The target is the N-terminal portion of TrmE, a GTPase involved in tRNA modification. The site spans a helix bearing both charged and nonpolar side chains, an arginine-containing loop, a short helix beyond it and the target's N-terminus.

Target sequence: MSDNDTIVAQATPPGRGGVGILRISGFKAREVAETVLGKLPKPRYADYLPFKDADGSVLDQGIALWFPGPNSFTGEDVLELQGHGGPVILDLLLKRILTIPGLRIARPGEFFRTRVS

The starting binder is an antibody Fv: VH: DVQLQESGPSLVKPSQTLSLTCSVTGDSVKNNEWSWIRKFPGNRLEYMGYVLPNGFLNYNPSLKSRISITRDTSKNQYYLDLNSVTTEDTATYYCANGILEYWGQGTLVTVSA VL: DIVLTQSPATLSVTPGNSVSLSCRASQSVQITLHWYQQKSHESPRLLIKYADIRASGIPSRFRGRGRGTRFRLSINSVETEDFGMYFCQQEKGEPLTFGGGTKLEIK

This is the structural model for those sequences.
């Protein structure tokens, strides 16, 4: 049995765009945290951490938030990464996450309208 | 490993409904995104539509009133129905997962009187 | 619809030489561009996802690059099994669309 889909999307707060927030939901959200942060953050605790590339270098630094299921926005495990980087750094972080098997970018509306139960 | 296989008729008459089945092993139809794609003579590929884990559907607007994608999670299968076919619907039909990493072998469907 | 234009339509190469295939999008797709290989009588095979991430089991001679509207697939030291069709595909905009393909053939 293969792993279920885990989705990643750039979150855009109302009235603002491109602010460096990534949200991950699904079975492999824990693996994303361990891969990018080197640890799983304490549930619902805003942790300030480096976001690491495959070679151990730091792509960005920012706030990580961990929301274990079922008491999360989607009912699944959710990881949120809030960085300082601009669009290029955000793309690098996104690609780092997308190297994990079973990860994909969310379809339009999937995170807010189709994944929330 | 995930495997997909298309099945259904190879010949369909104009105005009828083309119905195909994708049988999935090694993954759950319930928990993943699944797609239908077709390849016309002349090597043109067309993305037909997908179904998400929660059952949300998205169809190519060029097919919108004619296409239906459904699932049977107890059989681990999903389906394509394409209504009111014409000879222009002659193509090789593929099922695939949502990231198009795993594809079926494809099935040629000819629409002819 | 986002139109993907692939060039050249046909590319002839002697095995051992390197090639580069182009895909241009009619509007920005950011990084959501994928590359597929399709050999005669076979299903498409995912080579590169999200512009430059090799899919599982894809040899390192295949490399992707690009962002926005211009993308390239490079094949270093082409092998005889590499001949066939190559398609790009975007999933930034709906409907999802494919390019018209590049045929890679033996010179």
């Amino acid at each position: 049995m293969s792993d279920n889909d885990t989705i990643v999307a750039q979150a855009t707060p109302p009235g603002r765009g491109g602010v460096g927030i990534l949200r991950i939901s699904g079975f492999k959200a824990r693996e994303v945290a361990e891969t990018v942060l080197g640890k799983l953050p304490k549930p619902r605790y805003a942790d300030y951490l480096p976001f690491k590339d495959a070679d151990g270098s730091v792509l960005d630094q920012g706030i990580a938030l961990w929301f274990p299921g079922p008491n999360s926005f989607t009912g699944e495990d959710v990881l949120e990464l809030q960085g300082h980087g601009g669009p290029v750094i955000l793309d690098l972080l996104l690609k780092r996450i997308l190297t994990i098997p079973g990860l994909r970018i969310a379809r339009p509306g999937e995170f807010f309208r189709t994944r929330v139960s | 490993d995930v495997q997909l296989q298309e099945s259904g008729p190879s010949l369909v008459k104009p105005s009828q409904t083309l119905s195909l089945t994708c049988s999935v092993t090694g993954d759950s139809v319930k928990n993943n995104e699944w797609s239908w794609i077709r390849k016309f003579p002349g090597n043109r590929l067309e993305y037909m539509g997908y179904v998400l884990p929660n059952g949300f559907l998205n169809y190519n607007p060029s097919l919108k009133s004619r296409i239906s994608i459904t699932r049977d999670t107890s059989k681990n299968q999903y389906y394509l129905d394409l209504n009111s076919v014409t000879t222009e619907d002659t193509a090789t039909y593929y099922c695939a997962n949502g990231i198009l990493e795993y594809w079926g072998q494809g099935t040629l469907v000819t629409v002819s009187a | 619809d986002i139109v993907l234009t692939q060039s050249p339509a046909t590319l002839s190469v002697t095995p051992g030489n390197s090639v580069s295939l182009s895909c241009r999008a009619s509007q920005s797709v950011q990084i959501t561009l994928h590359w597929y290989q399709q050999k005669s009588h076979e299903s498409p095979r995912l080579l590169i996802k999200y512009a430059d991430i090799r899919a599982s089991g894809i040899p390192s001679r295949f490399r992707g690059r690009g962002r926005g509207t211009r993308f390239r697939l490079s094949i270093n030291s082409v092998e005889t099994e590499d001949f066939g069709m190559y398609f790009c595909q975007q999933e930034k905009g709906e409907p999802l669309t494919f390019g018209g393909g590049t045929k890679l053939e033996i010179k």

Residues are numbered sequentially along each chain, not by an antibody scheme, and binder residues are marked VH or VL. Every structure and outcome here is predicted, and no binding was measured. Each round mutates the parent sequence, the best design so far, and is compared with it.

In round 1, VL Ile31Asn is expected to hurt greatly. In the parent, this CDR-L1 isoleucine rests against Asp91, Leu94 and Lys95 on the target's helix. The variant cannot be placed reliably, so its contacts are unknown. A polar amide is probably a poor substitute for a hydrocarbon beside a leucine and the aliphatic stem of a lysine.

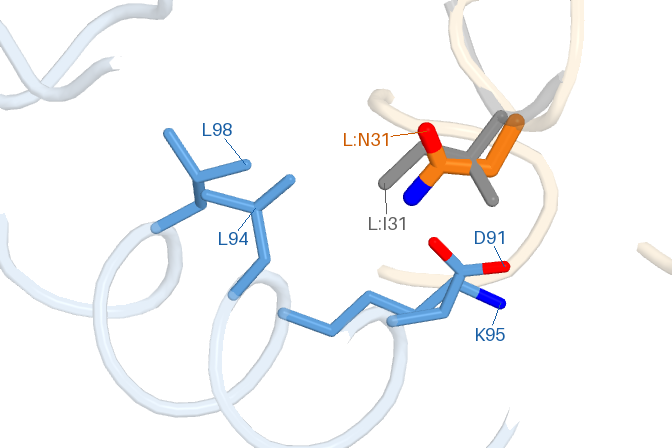
VL Ile31Asn is overlaid on the parent's pose near target Asp91, Leu94, Lys95 and Leu98, with the old side chain gray, the new one orange and target residues blue. Throughout, dashed lines are the polar contacts of just the one model drawn; the text follows the consensus of the predictions, so the two can differ.

Round 2 makes VH Tyr50Arg/Phe56Tyr in CDR-H2, and predicted binding is reduced. VH Arg50 lies against target Arg107 as the tyrosine did, but brings two positive charges together. VH Tyr56 reaches target Arg113, where the phenylalanine only grazed Thr114, while VH Asn32 loses its hold on target Asp5. Repulsion is a plausible cause, though the two mutations cannot be separated.

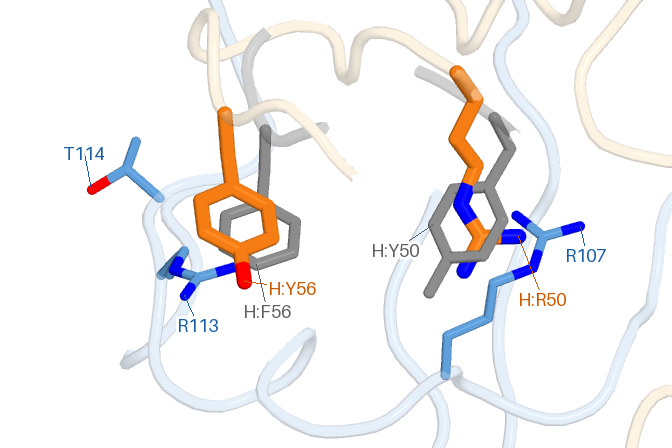
VH Tyr50Arg/Phe56Tyr is shown with target Arg107, Arg113 and Thr114.

VH Gly98Tyr, in round 3, is computed to be unfavorable. The backbone of this CDR-H3 glycine hydrogen-bonds to target Arg107. Tyrosine lacks that bond and leans on target Arg104, and some CDR-H1 contacts with the target's N-terminus disappear. The rigid ring may be hard to accommodate without shifting its neighbors.

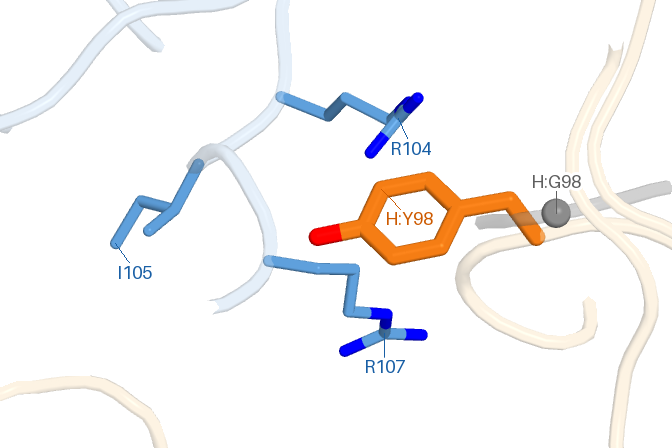
VH Gly98Tyr is shown with target Arg104, Ile105 and Arg107.

Round 4 makes VL Gln30Arg, which is expected to help. The CDR-L1 glutamine has no lasting contact, whereas the longer, positively charged arginine forms a salt bridge with target Asp91 and a hydrogen bond to target Gln10. These appear to outweigh a reshuffle in CDR-H1, where VH Asp27 leaves target Ser2 and VH Asn31 replaces VH Asn32 in bonding to the backbone of target Asp5. This variant becomes the parent sequence.

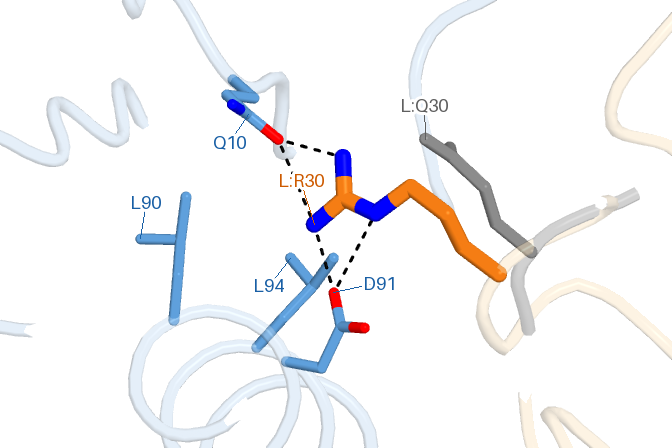
VL Gln30Arg is shown with target Gln10, Leu90, Asp91 and Leu94.

With VH Gly98Leu in round 5, predicted binding is essentially unchanged. Leucine gives up the backbone hydrogen bond but nestles against target Arg104 and Arg107. VH Glu33 loses its salt bridge to that Arg107, while VH Tyr50 gains a hydrogen bond to it. Gains and losses seem to cancel, so the missing backbone bond alone is unlikely to explain round 3. The parent is kept.

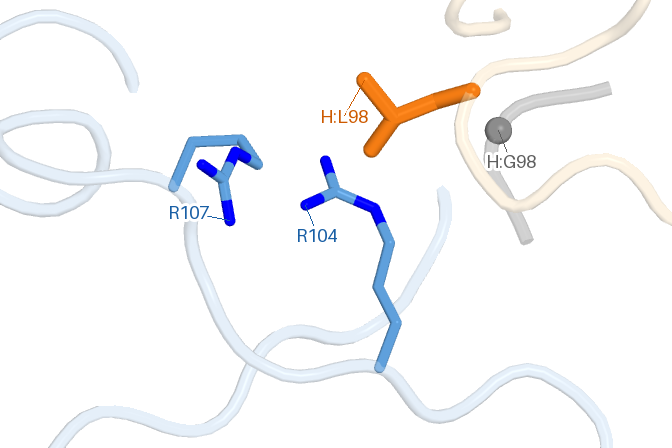
VH Gly98Leu is shown with target Arg104 and Arg107.

The round 6 variant, VH Tyr50Asn/VL Arg30Ile, is expected to be a much weaker binder. The short asparagine hardly reaches target Arg107, which the tyrosine lay against. Isoleucine can make neither the salt bridge to target Asp91 nor the hydrogen bond to Gln10. Two separate patches lose contacts, and either or both could be responsible.

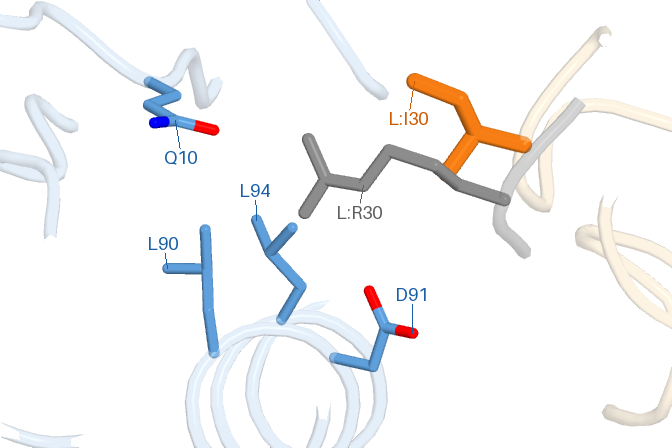
VL Arg30Ile is shown with target Gln10, Leu90, Asp91 and Leu94.

Round 7, VH Asn31Ser, is computed to be about neutral. The CDR-H1 asparagine touches target Asp3 and Asn4 and makes a main-chain hydrogen bond with Asp5; serine merely brushes this stretch. Meanwhile VH Asn54 gains a bond to the backbone of target Arg113. The N-terminal contacts may be worth little, and the parent stays.

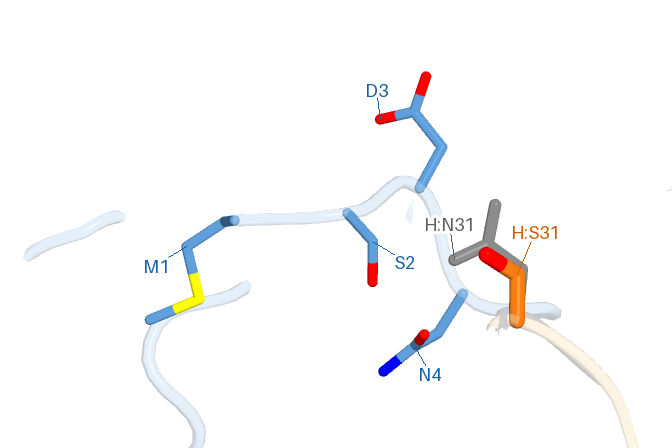
VH Asn31Ser is shown with target Met1, Ser2, Asp3 and Asn4.

In round 8, VL Leu96Arg leaves predicted binding much as it was, and is not adopted. The CDR-L3 leucine scarcely meets target Arg107, while arginine presses against it despite their like charges. Nearby acidic binder residues might soften the repulsion, but the contacts do not settle this.

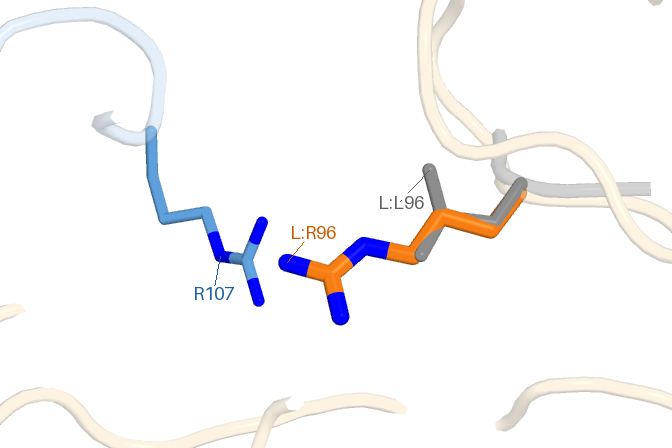
VL Leu96Arg is shown with target Arg107.

VL Asp52Leu, in round 9, is expected to hurt. The CDR-L2 aspartate both touches target Lys95 and forms a salt bridge with it; leucine keeps only the touch. One possible cost is that a bulky nonpolar group now sits beside a charge that needs water or a polar partner.

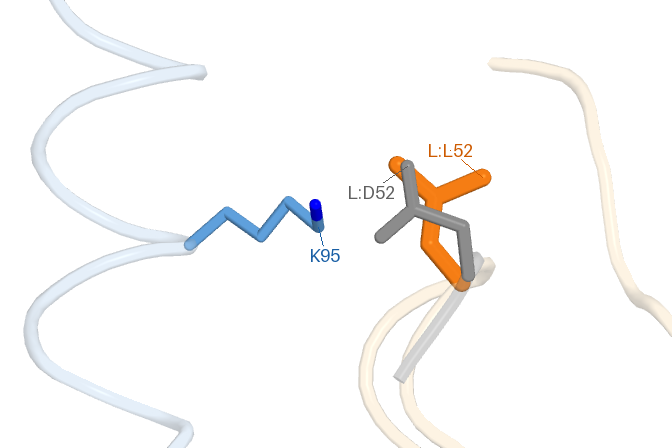
VL Asp52Leu is shown with target Lys95.

Round 10 makes VH Ser28Tyr, with no real change in predicted binding. The CDR-H1 serine has no stable partner, and tyrosine reaches target Met1. Chain ends are often mobile, which may be why the added contact earns nothing. The parent is retained.

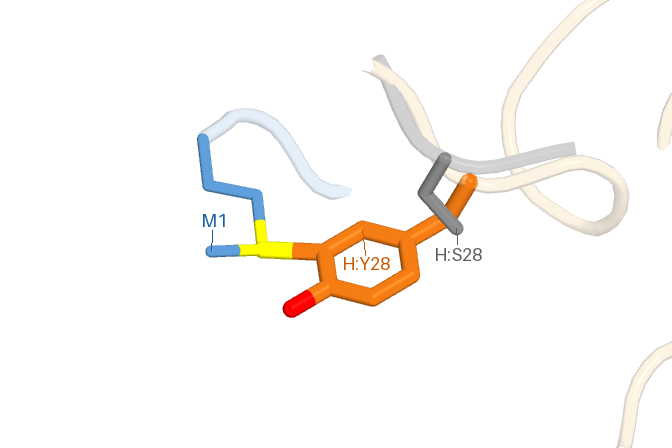
VH Ser28Tyr is shown with target Met1.

In round 11, VL Asp52Gly is computed to be roughly neutral. Glycine drops all steady contact with target Lys95, while VL Thr32 settles against target Ile105. The salt bridge therefore looks dispensable, suggesting that the penalty in round 9 owes something to leucine itself. The parent stays.

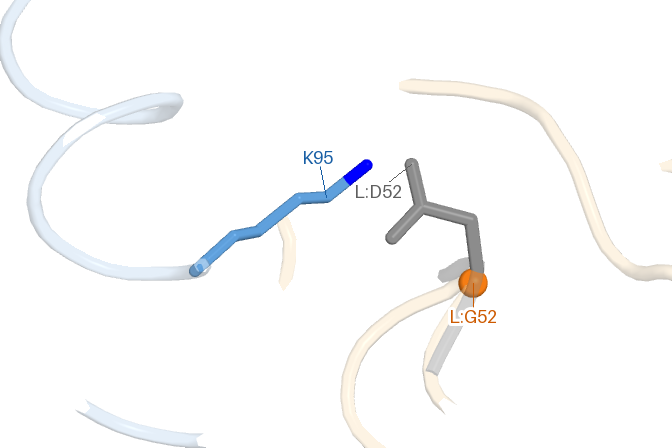
VL Asp52Gly is shown with target Lys95.

Round 12 combines VH Asn54Glu/VL Asp52Ser, and predicted binding is about unchanged. Where the CDR-H2 asparagine only skims the target, glutamate forms a salt bridge with target Arg113 but also approaches the like-charged Glu110. The serine trades the salt bridge to target Lys95 for a hydrogen bond. These effects may offset one another, and neither mutation is carried forward.

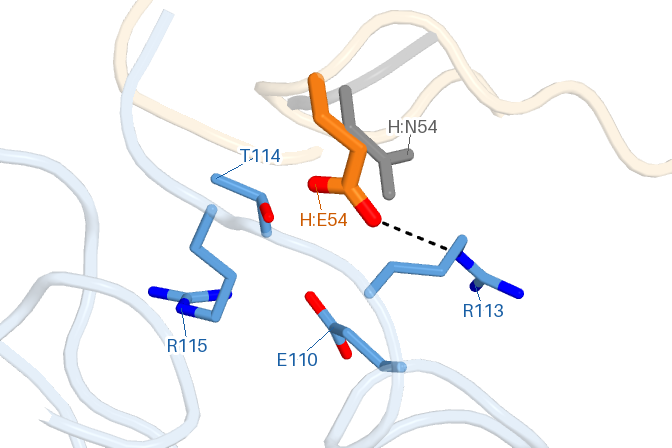
VH Asn54Glu is shown with target Glu110, Arg113, Thr114 and Arg115.

VH Tyr50Trp/Phe56Tyr, in round 13, is computed to be unfavorable. The new rings meet the same partners as the old, target Arg107 and Arg113 respectively. VH Asn31 loses its bond to target Asp5, but that also happens in neutral variants, so the contacts do not explain the result. Because VH Phe56Tyr is shared with round 2, it remains a suspect in both.

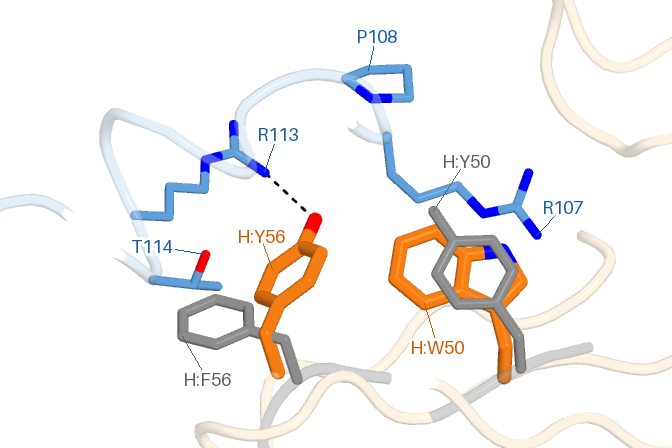
VH Tyr50Trp/Phe56Tyr is shown with target Arg107, Pro108, Arg113 and Thr114.

Round 14 makes VL Ile31Asp/Ile53Met, and predicted binding is sharply reduced. The parent's isoleucines cover the target's helix, VL Ile31 at Asp91, Leu94 and Lys95, and VL Ile53 at Lys95, Leu98 and Thr99. No dependable pose emerges for the variant. An aspartate would sacrifice nonpolar contact and sit near target Asp91, a reading that fits round 1, though the methionine's share is unknown.

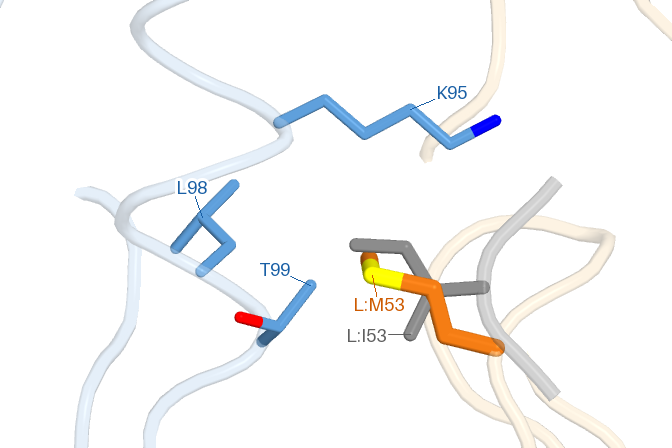
VL Ile53Met is shown with target Lys95, Leu98 and Thr99.

For VH Phe56Ile in round 15, predicted binding holds level. Isoleucine rests on target Arg113 just as phenylalanine does, suggesting that this contact needs no aromatic ring. The parent is kept.

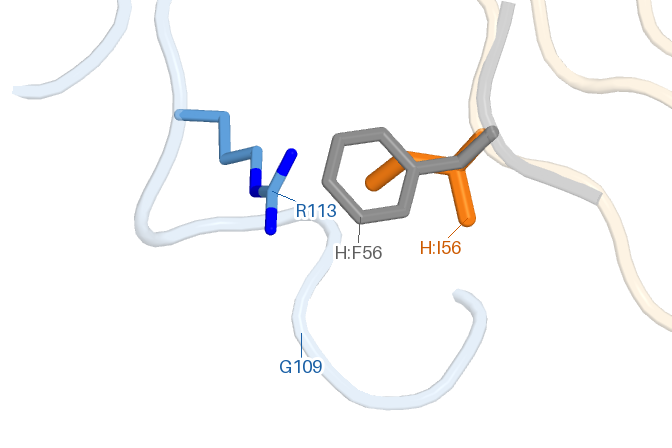
VH Phe56Ile is shown with target Gly109 and Arg113.

The round 16 variant, VL Thr32Ser/Glu91Asp, is expected to be a stronger binder. Serine, like threonine, only grazes target Ile105, and the CDR-L3 aspartate preserves the glutamate's salt bridge to target Arg107. Elsewhere, VH Asn54 gains a bond to the backbone of target Arg113 as VH Asn31 loses its bond to Asp5. Smaller side chains might let the Fv seat better, but the contacts offer no clear explanation and neither mutation can be credited alone. Both enter the parent sequence.

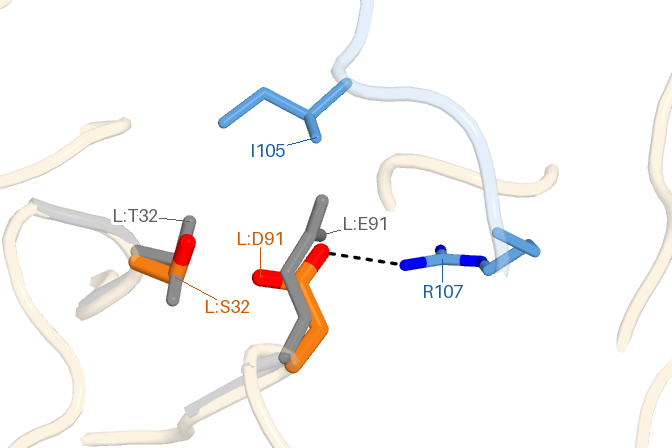
VL Thr32Ser/Glu91Asp is shown with target Ile105 and Arg107.

In round 17, VL Asp52Leu/Asp91Thr is expected to hurt severely. Leucine again touches target Lys95 without a salt bridge, and threonine loses the salt bridge to target Arg107, hardly reaching it. VH Asn54 also releases target Arg113. The drop exceeds that for leucine alone in round 9, which suggests that the acid at VL 91 matters, although the parents differ.

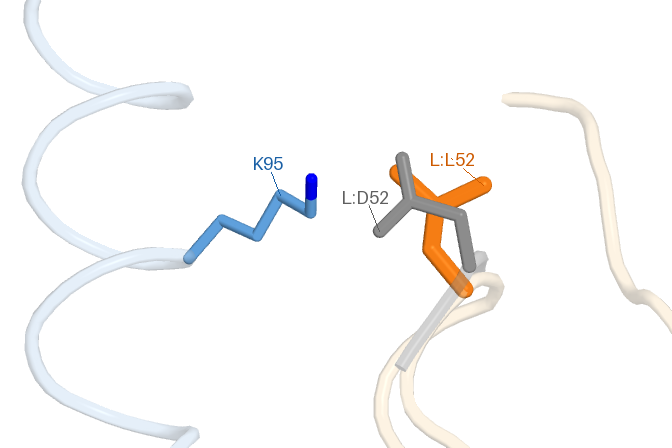
VL Asp52Leu is shown with target Lys95.

The best design overall is that of round 16, carrying VL Gln30Arg/Thr32Ser/Glu91Asp. It has a confidently modelled interface and is expected to be a much stronger binder than the starting Fv.

Final sequence: VH: DVQLQESGPSLVKPSQTLSLTCSVTGDSVKNNEWSWIRKFPGNRLEYMGYVLPNGFLNYNPSLKSRISITRDTSKNQYYLDLNSVTTEDTATYYCANGILEYWGQGTLVTVSA VL: DIVLTQSPATLSVTPGNSVSLSCRASQSVRISLHWYQQKSHESPRLLIKYADIRASGIPSRFRGRGRGTRFRLSINSVETEDFGMYFCQQDKGEPLTFGGGTKLEIK

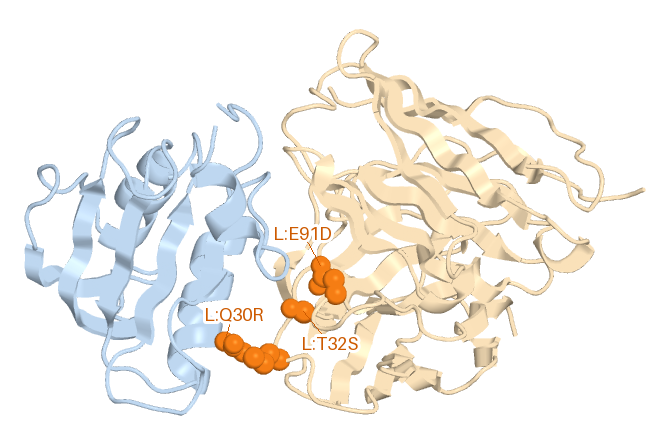
The final complex has the target in pale blue, the binder in pale orange and the side chains that differ from the start as orange spheres.

On the target's helix, the predictions favor nonpolar contact flanked by complementary charge. Isoleucine at VL 31 has the clearest support, while VL Ile53 and VL Tyr50, neither tested alone, cover target Leu98 and its surroundings. Arginine at VL 30 reaches target Gln10 and joins framework VL Arg67 in pairing with target Asp91.

Around target Arg104 and Arg107, the predictions favor acids and close packing. VH Glu33, never varied, pairs with both arginines, and VL Asp91 pairs with Arg107. Tyrosine is the safest choice at VH 50, though every replacement came with a second mutation. VH 98 accepts glycine or leucine, VH 56 phenylalanine or isoleucine, and VL 52 aspartate or a small residue.

The predictions argue against polar side chains at VL 31, tyrosine at VH 98, leucine at VL 52 and, less certainly, removing the acid at VL 91. Adding contact with the target's N-terminal tip brings no computed gain.